# Shaping a minibinder against a Myxococcota zinc/iron-chelating domain-containing protein

The starting design is a helical minibinder of 85 residues that rests mostly against loops of its target, a zinc/iron-chelating domain-containing protein from Myxococcota.

Target sequence, possibly one domain of the protein: MTLPVLDERIEARARSTREAHPWWPCANGCDLCCRSLPRLPEMTAAEWERLRDAIDALPADVREAIRTRTDEAPFAGPLTCPMLDRERGSCLVYEARPIVCRTYGFYAERDAGLHCNQVTLAVEDNDRDGTVVWGNGETIADDMKPFGEVISLRTWMNR

Starting binder: DELIDKLFKLFEKVFKNHPEELEKFKKFFKENVKTYARRYPGLSDEELLMFMFGVFMEENGLNEDPEFRELYKEIDRKLRKRFNQ

The binder's third and fourth helices meet the target loop running from A73 to P78. Binder residues E46, E47, M50, L79, R80, F83 and Q85 gather around target F75, while binder D76 hydrogen-bonds to its backbone. Binder F51 reaches target P38, G77 and P78, and binder E47 forms a salt bridge with target R39.

Every structure and outcome here is computed, and none has been checked by experiment. Each mutant carries substitutions in the parent, meaning the best binder so far.

## 1. Position 46

Problem: What happens if we reverse a charge, with E to R at position 46?

Solution: The mutant ranks far lower and is set aside. Binder E46 lies against target F75, whereas the arginine version cannot be placed reliably on the target. A longer, positive side chain may disturb the fit or the local charge balance.

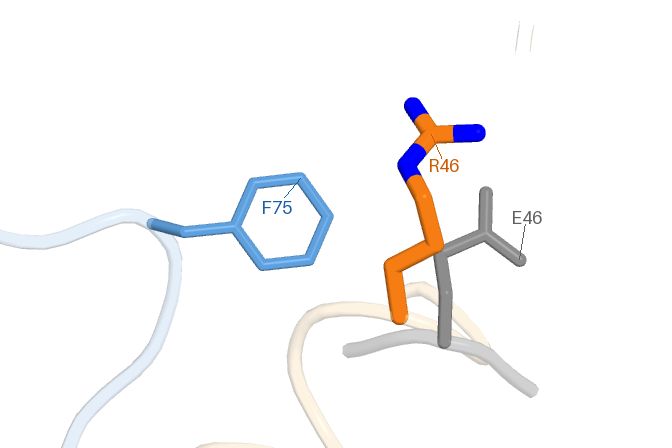
E to R at position 46, overlaid on the parent's pose, with the old side chain gray, the new one orange and target F75 blue. Each close-up shows one of several predicted models, with close polar atoms joined by dashes; the text follows the consensus of the predictions, so the two can differ.

## 2. Arginine at position 76

Problem: How does D to R at position 76 fare?

Solution: It is expected to hurt greatly, so the starting design remains the parent. Binder D76 touches target P74 and hydrogen-bonds to the backbone of target F75. With arginine, no dependable binding arrangement emerges, perhaps because this close approach to the backbone calls for a short side chain.

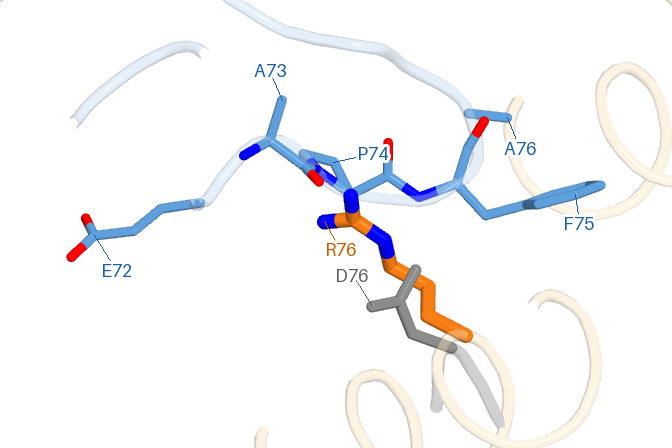
D to R at position 76, overlaid on the parent's pose beside target E72 through A76.

## 3. Asparagine at position 76

Problem: What about D to N at position 76?

Solution: This mutant ranks higher and becomes the parent. Binder N76 keeps the contact with target P74 and the hydrogen bond to the F75 backbone, while binder R80 gains contact with target R154. Asparagine is about the size of aspartate, but it is neutral and can donate hydrogen bonds as well as accept them. That probably suits an exposed stretch of backbone.

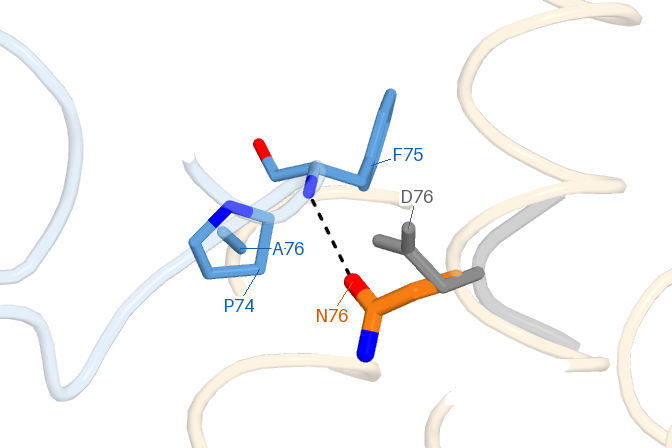
D to N at position 76, with target P74, F75 and A76.

## 4. Position 80

Problem: Binder R80 sits near the like charge of target R154. What follows from R to L at position 80?

Solution: The substitution is expected to hurt, and arginine stays. Binder R80 hydrogen-bonds to the backbones of target D71 and A73 and touches target P74, F75 and R154. Leucine retains only F75 and R154. Binder Q85 also loses its contacts, although binder Y72 gains a hydrogen bond to the target A76 backbone. Arginine's polar reach seems to outweigh any repulsion.

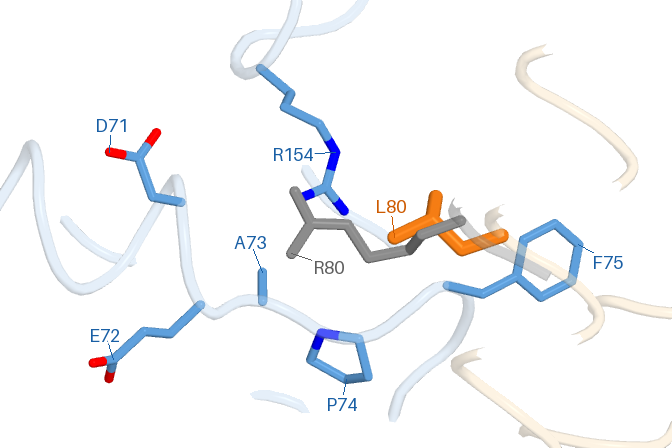
R to L at position 80, with target D71 through F75 and R154.

## 5. Position 72

Problem: What would you expect from Y to N at position 72, in the fourth helix?

Solution: The mutant ranks lower, so tyrosine is kept. Binder Y72 only grazes target A76 and G77, and asparagine makes no lasting contact. So small a loss hardly explains the result, though the ring may also support the binder's own fold.

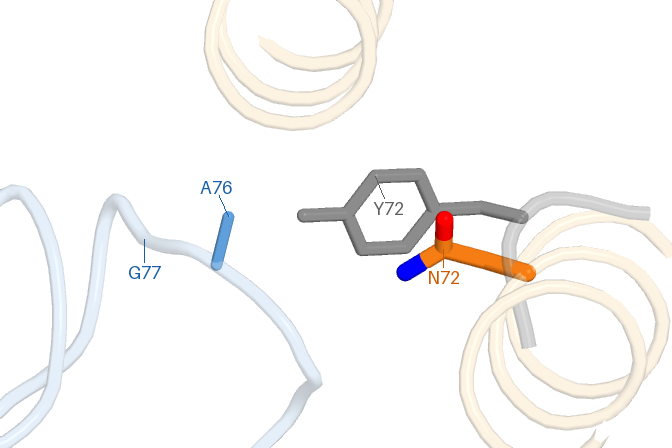
Y to N at position 72, near target A76 and G77.

## 6. Positions 51, 79 and 80

Problem: Suppose we combine F to K at position 51, L to R at position 79 and R to K at position 80. Where does the mutant land?

Solution: It ranks far lower, and none of these is kept. In the parent, F51 covers target P38, G77 and P78, L79 meets target F75, and R80 bonds to the target backbone. The mutant has no trustworthy placement. Putting charges against nonpolar surfaces is a plausible cause, but the substitutions cannot be judged separately.

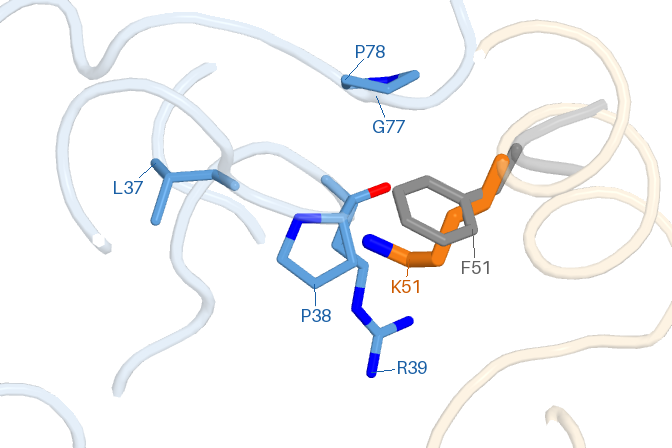
F to K at position 51, overlaid on the parent's pose near target P38, G77 and P78.

## 7. Methionine at position 79

Problem: What does L to M at position 79 do?

Solution: It is expected to help greatly, and M79 joins N76 in the parent. Both leucine and methionine lie against target F75. Elsewhere, binder E47 gains contact with target A76, and binder R80 loses its hydrogen bond to the target A73 backbone. These shifts do not explain so large a gain. Possibly the flexible, unbranched methionine fits the aromatic ring more closely.

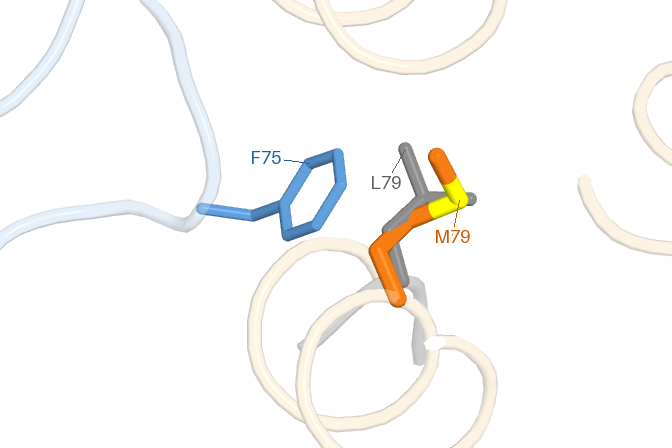
L to M at position 79, beside target F75.

## 8. Positions 43, 51 and 58

Problem: How do L to E at position 43, F to W at position 51 and E to V at position 58 work out together?

Solution: The combination ranks far lower and is dropped. The parent sets L43 against target P38 and R39, F51 against target P38, G77 and P78, and E58 against target P78. How the mutant would sit is uncertain. Tryptophan may crowd the prolines, or glutamate may spoil a nonpolar contact, but no single cause is isolated.

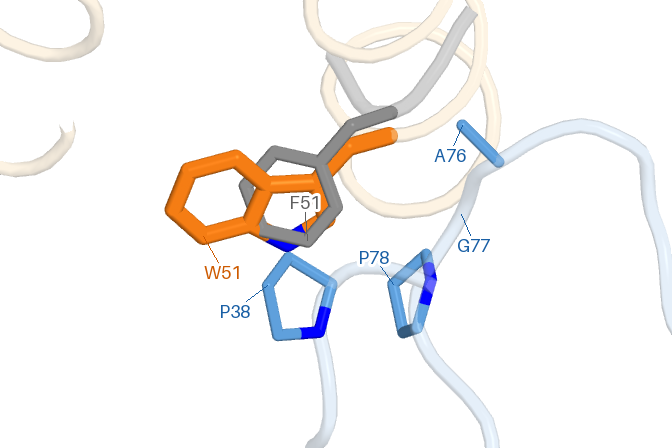
F to W at position 51, overlaid on the parent's pose with target P38, A76, G77 and P78.

## 9. Position 50

Problem: Where does M to I at position 50 leave the design?

Solution: It ranks about level with the parent, which keeps methionine. Either side chain touches target F75 and A76, suggesting that both nonpolar shapes fit. Binder R38 and P41 gain contacts with target A112 and L114, and binder Y72 bonds to the target A76 backbone. Binder E47 leaves target A76 and the like charge of target E42. Together these shifts bring no clear benefit.

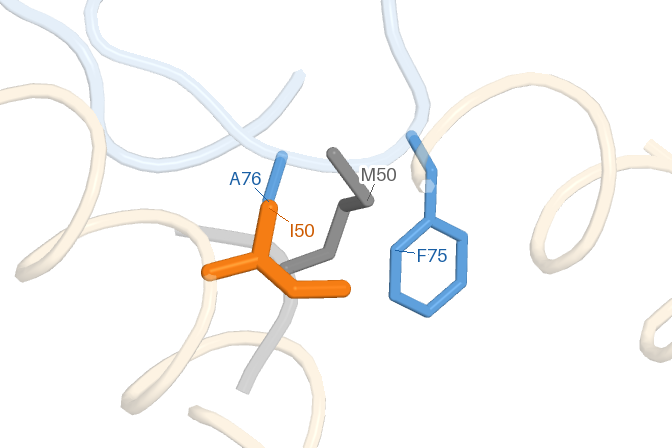
M to I at position 50, with target F75 and A76.

## 10. Position 84

Problem: What is the effect of N to G at position 84, near the binder's end?

Solution: The ranking is essentially unchanged, and the parent stands. Neither residue makes sustained contact with the target, which probably explains why removing the side chain matters so little.

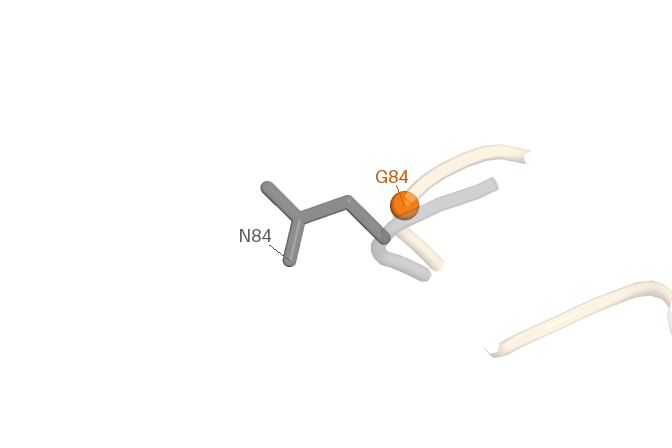
N to G at position 84, with no target residue close enough to draw.

## 11. Positions 42, 51 and 83

Problem: Take G to A at position 42, F to H at position 51 and F to I at position 83. What do you predict?

Solution: Together they are expected to hurt badly, and all are discarded. The parent's G42 makes a backbone hydrogen bond to target R39, its F51 covers target P38, G77 and P78, and its F83 touches target F75. The mutant finds no convincing seat. Losing both phenylalanines may strip away important nonpolar packing, though each substitution's share is unknown.

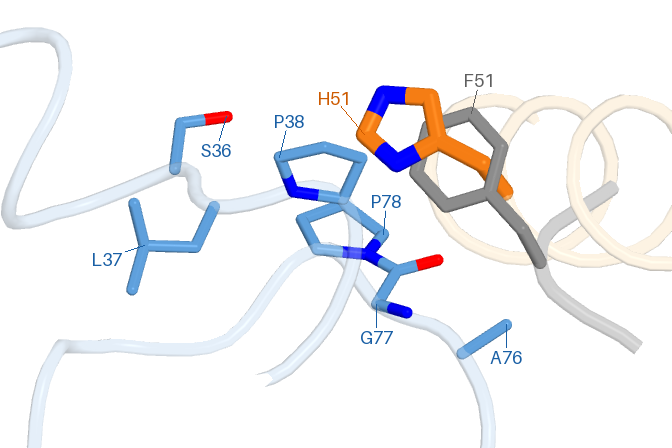
F to H at position 51, overlaid on the parent's pose near target P38, G77 and P78.

## 12. Glutamate at position 42

Problem: What comes of G to E at position 42, close to target R39?

Solution: The mutant ranks about the same, so glycine stays. The backbone hydrogen bond to target R39 gives way to glancing contact with target P38 and R39. No salt bridge appears: placing opposite charges near each other does not ensure that they pair.

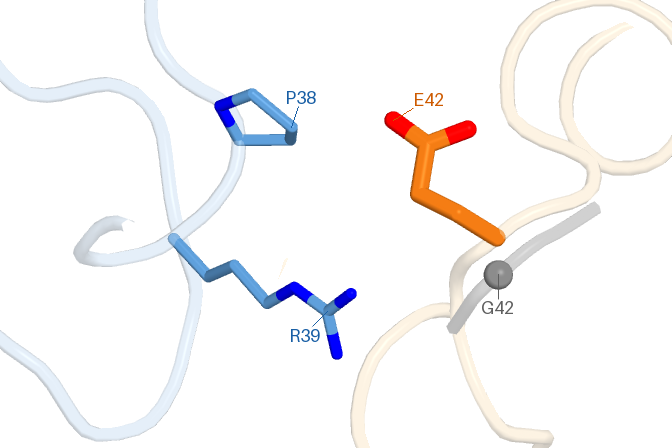
G to E at position 42, with target P38 and R39.

## 13. Valine at position 42

Problem: And how does G to V at position 42 compare?

Solution: It is expected neither to help nor to hurt, and is not adopted. Valine merely brushes target R39, without glycine's backbone hydrogen bond. Since two quite different replacements are tolerated, that bond seems dispensable.

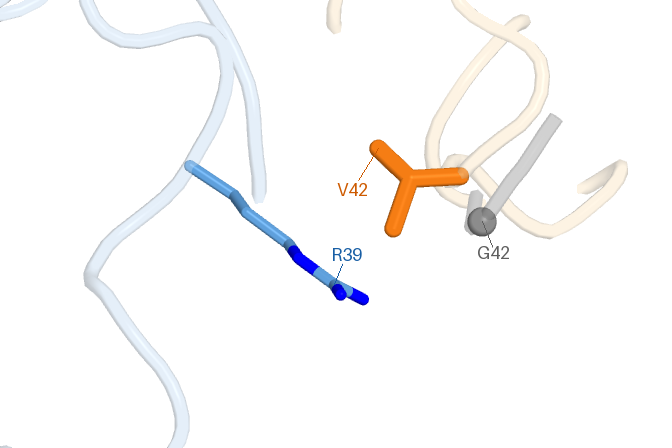
G to V at position 42, beside target R39.

## 14. Positions 6, 50 and 53

Problem: What results from K to E at position 6, M to I at position 50 and F to L at position 53?

Solution: This mutant ranks higher, and all three pass into the parent. Positions 6 and 53 have no steady contact with the target before or after, while binder I50 keeps methionine's contacts with target F75 and A76. Binder R38 and P41 pick up target A112 and L114, binder Y72 bonds to the target G77 backbone, and binder E47 leaves target E42 and A76.

Isoleucine alone produced similar shifts in mutant 9 without a gain. The other substitutions may therefore contribute through the binder's fold or charge, possibly in concert with I50.

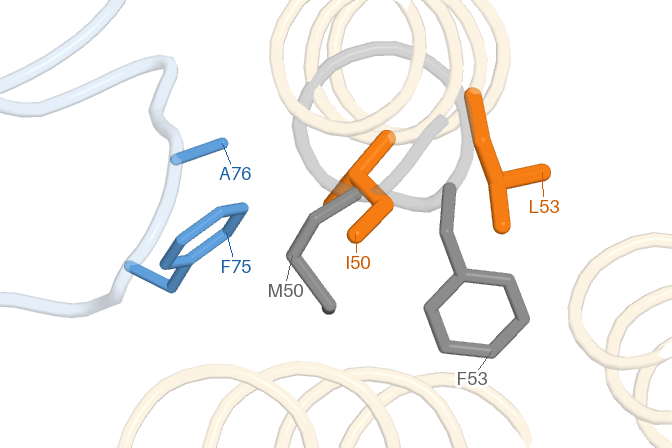
M to I at position 50 and F to L at position 53, with target F75 and A76.

## 15. Phenylalanine at position 72

Problem: What happens when Y to F at position 72 removes a hydroxyl group?

Solution: The ranking holds roughly steady, and the parent keeps tyrosine. Phenylalanine gives up the hydrogen bond to the target G77 backbone and lightly touches target A76, G77 and P78. Given that asparagine ranks lower in an earlier parent, the ring appears to matter more than the hydroxyl.

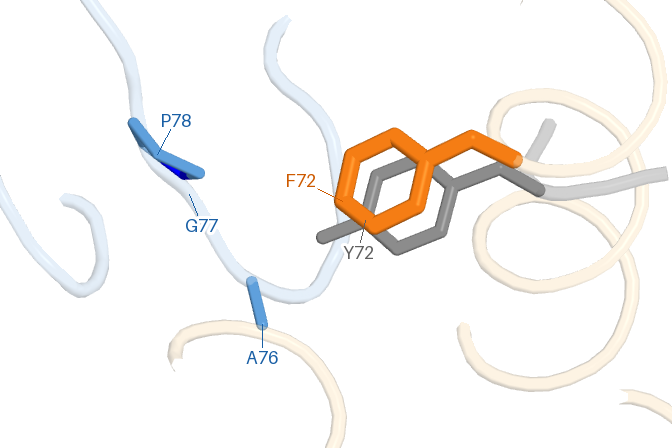
Y to F at position 72, with target A76, G77 and P78.

## 16. Positions 39, 40 and 54

Problem: How does the binder respond to R to G at position 39, Y to I at position 40 and G to Y at position 54?

Solution: It ranks far lower, leaving the parent in place. Binder position 39 loses contact with target Y104, I40 still meets target P38, and Y54 rests against target P78, which glycine only skimmed. Binder R38, E47 and E58 lose their packing against target A112, R39 and P78, respectively. Binder E47 and Y72 gain contacts with target A76, but E47 also nears the negative target E42. Added bulk or a helix loosened by glycine might shift the interface, though neither is tested alone.

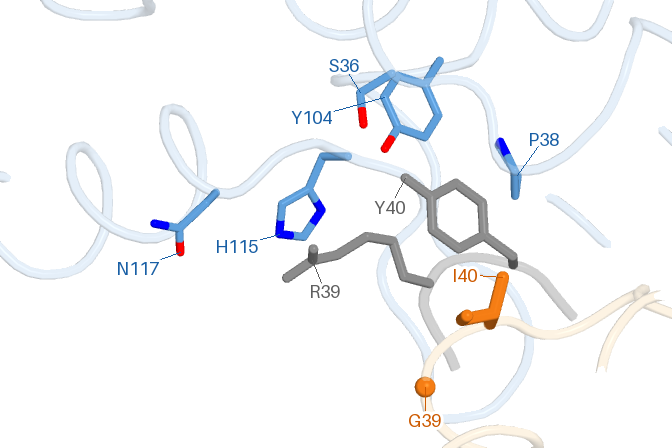
Y to I at position 40 and R to G at position 39, with target S36, P38, Y104, H115 and N117.

## 17. Valine at position 79

Problem: What should we expect of M to V at position 79?

Solution: The mutant ranks far lower, and methionine is retained. Valine still touches target F75, so the presence of that contact cannot explain the drop. Its short, branched side chain may fill the space less well, and valine is generally less comfortable in a helix.

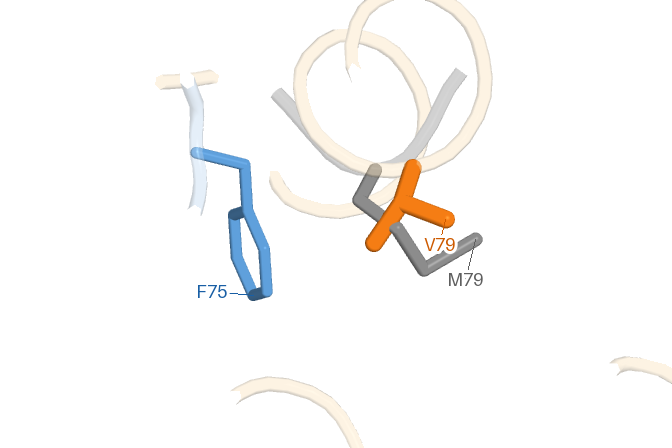
M to V at position 79, beside target F75.

## What this target wants from a binder

The best design is mutant 14, which ranks far higher than the start and has a confidently predicted interface. It carries K to E at position 6, M to I at position 50, F to L at position 53, D to N at position 76 and L to M at position 79.

Final binder: DELIDELFKLFEKVFKNHPEELEKFKKFFKENVKTYARRYPGLSDEELLIFMLGVFMEENGLNEDPEFRELYKEINRKMRKRFNQ

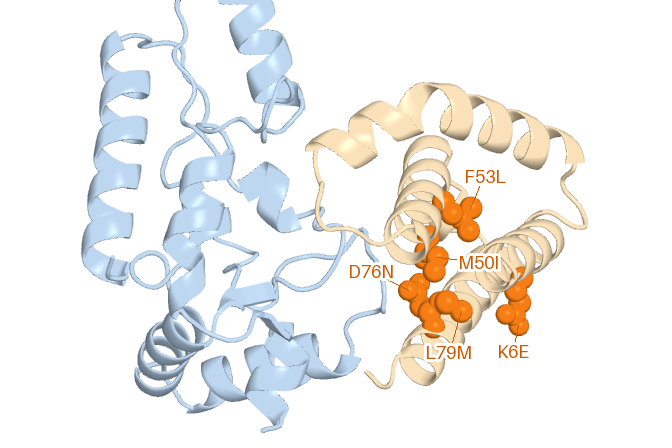
The whole final complex, with the target pale blue, the binder pale orange and side chains that differ from the start as orange spheres.

The predictions favor a close, largely nonpolar fit around target F75. On the binder, that means methionine at 79 ahead of leucine or valine, with isoleucine or methionine at 50 and F83 alongside. Binder F51 covers target P38 and P78. Every mutant replacing it ranks far lower, although each also carries other substitutions.

Along the target backbone, the predictions favor small, neutral asparagine at binder position 76, arginine at 80 and an aromatic ring at 72. The best design also keeps binder E46 and the salt bridge from binder E47 to target R39. Binder positions 42 and 84 tolerate the single substitutions tried.

The choices predicted to hurt are arginine at 46 or 76, leucine at 80, asparagine at 72, valine at 79, and combinations that put charged or polar side chains against the target's nonpolar patches.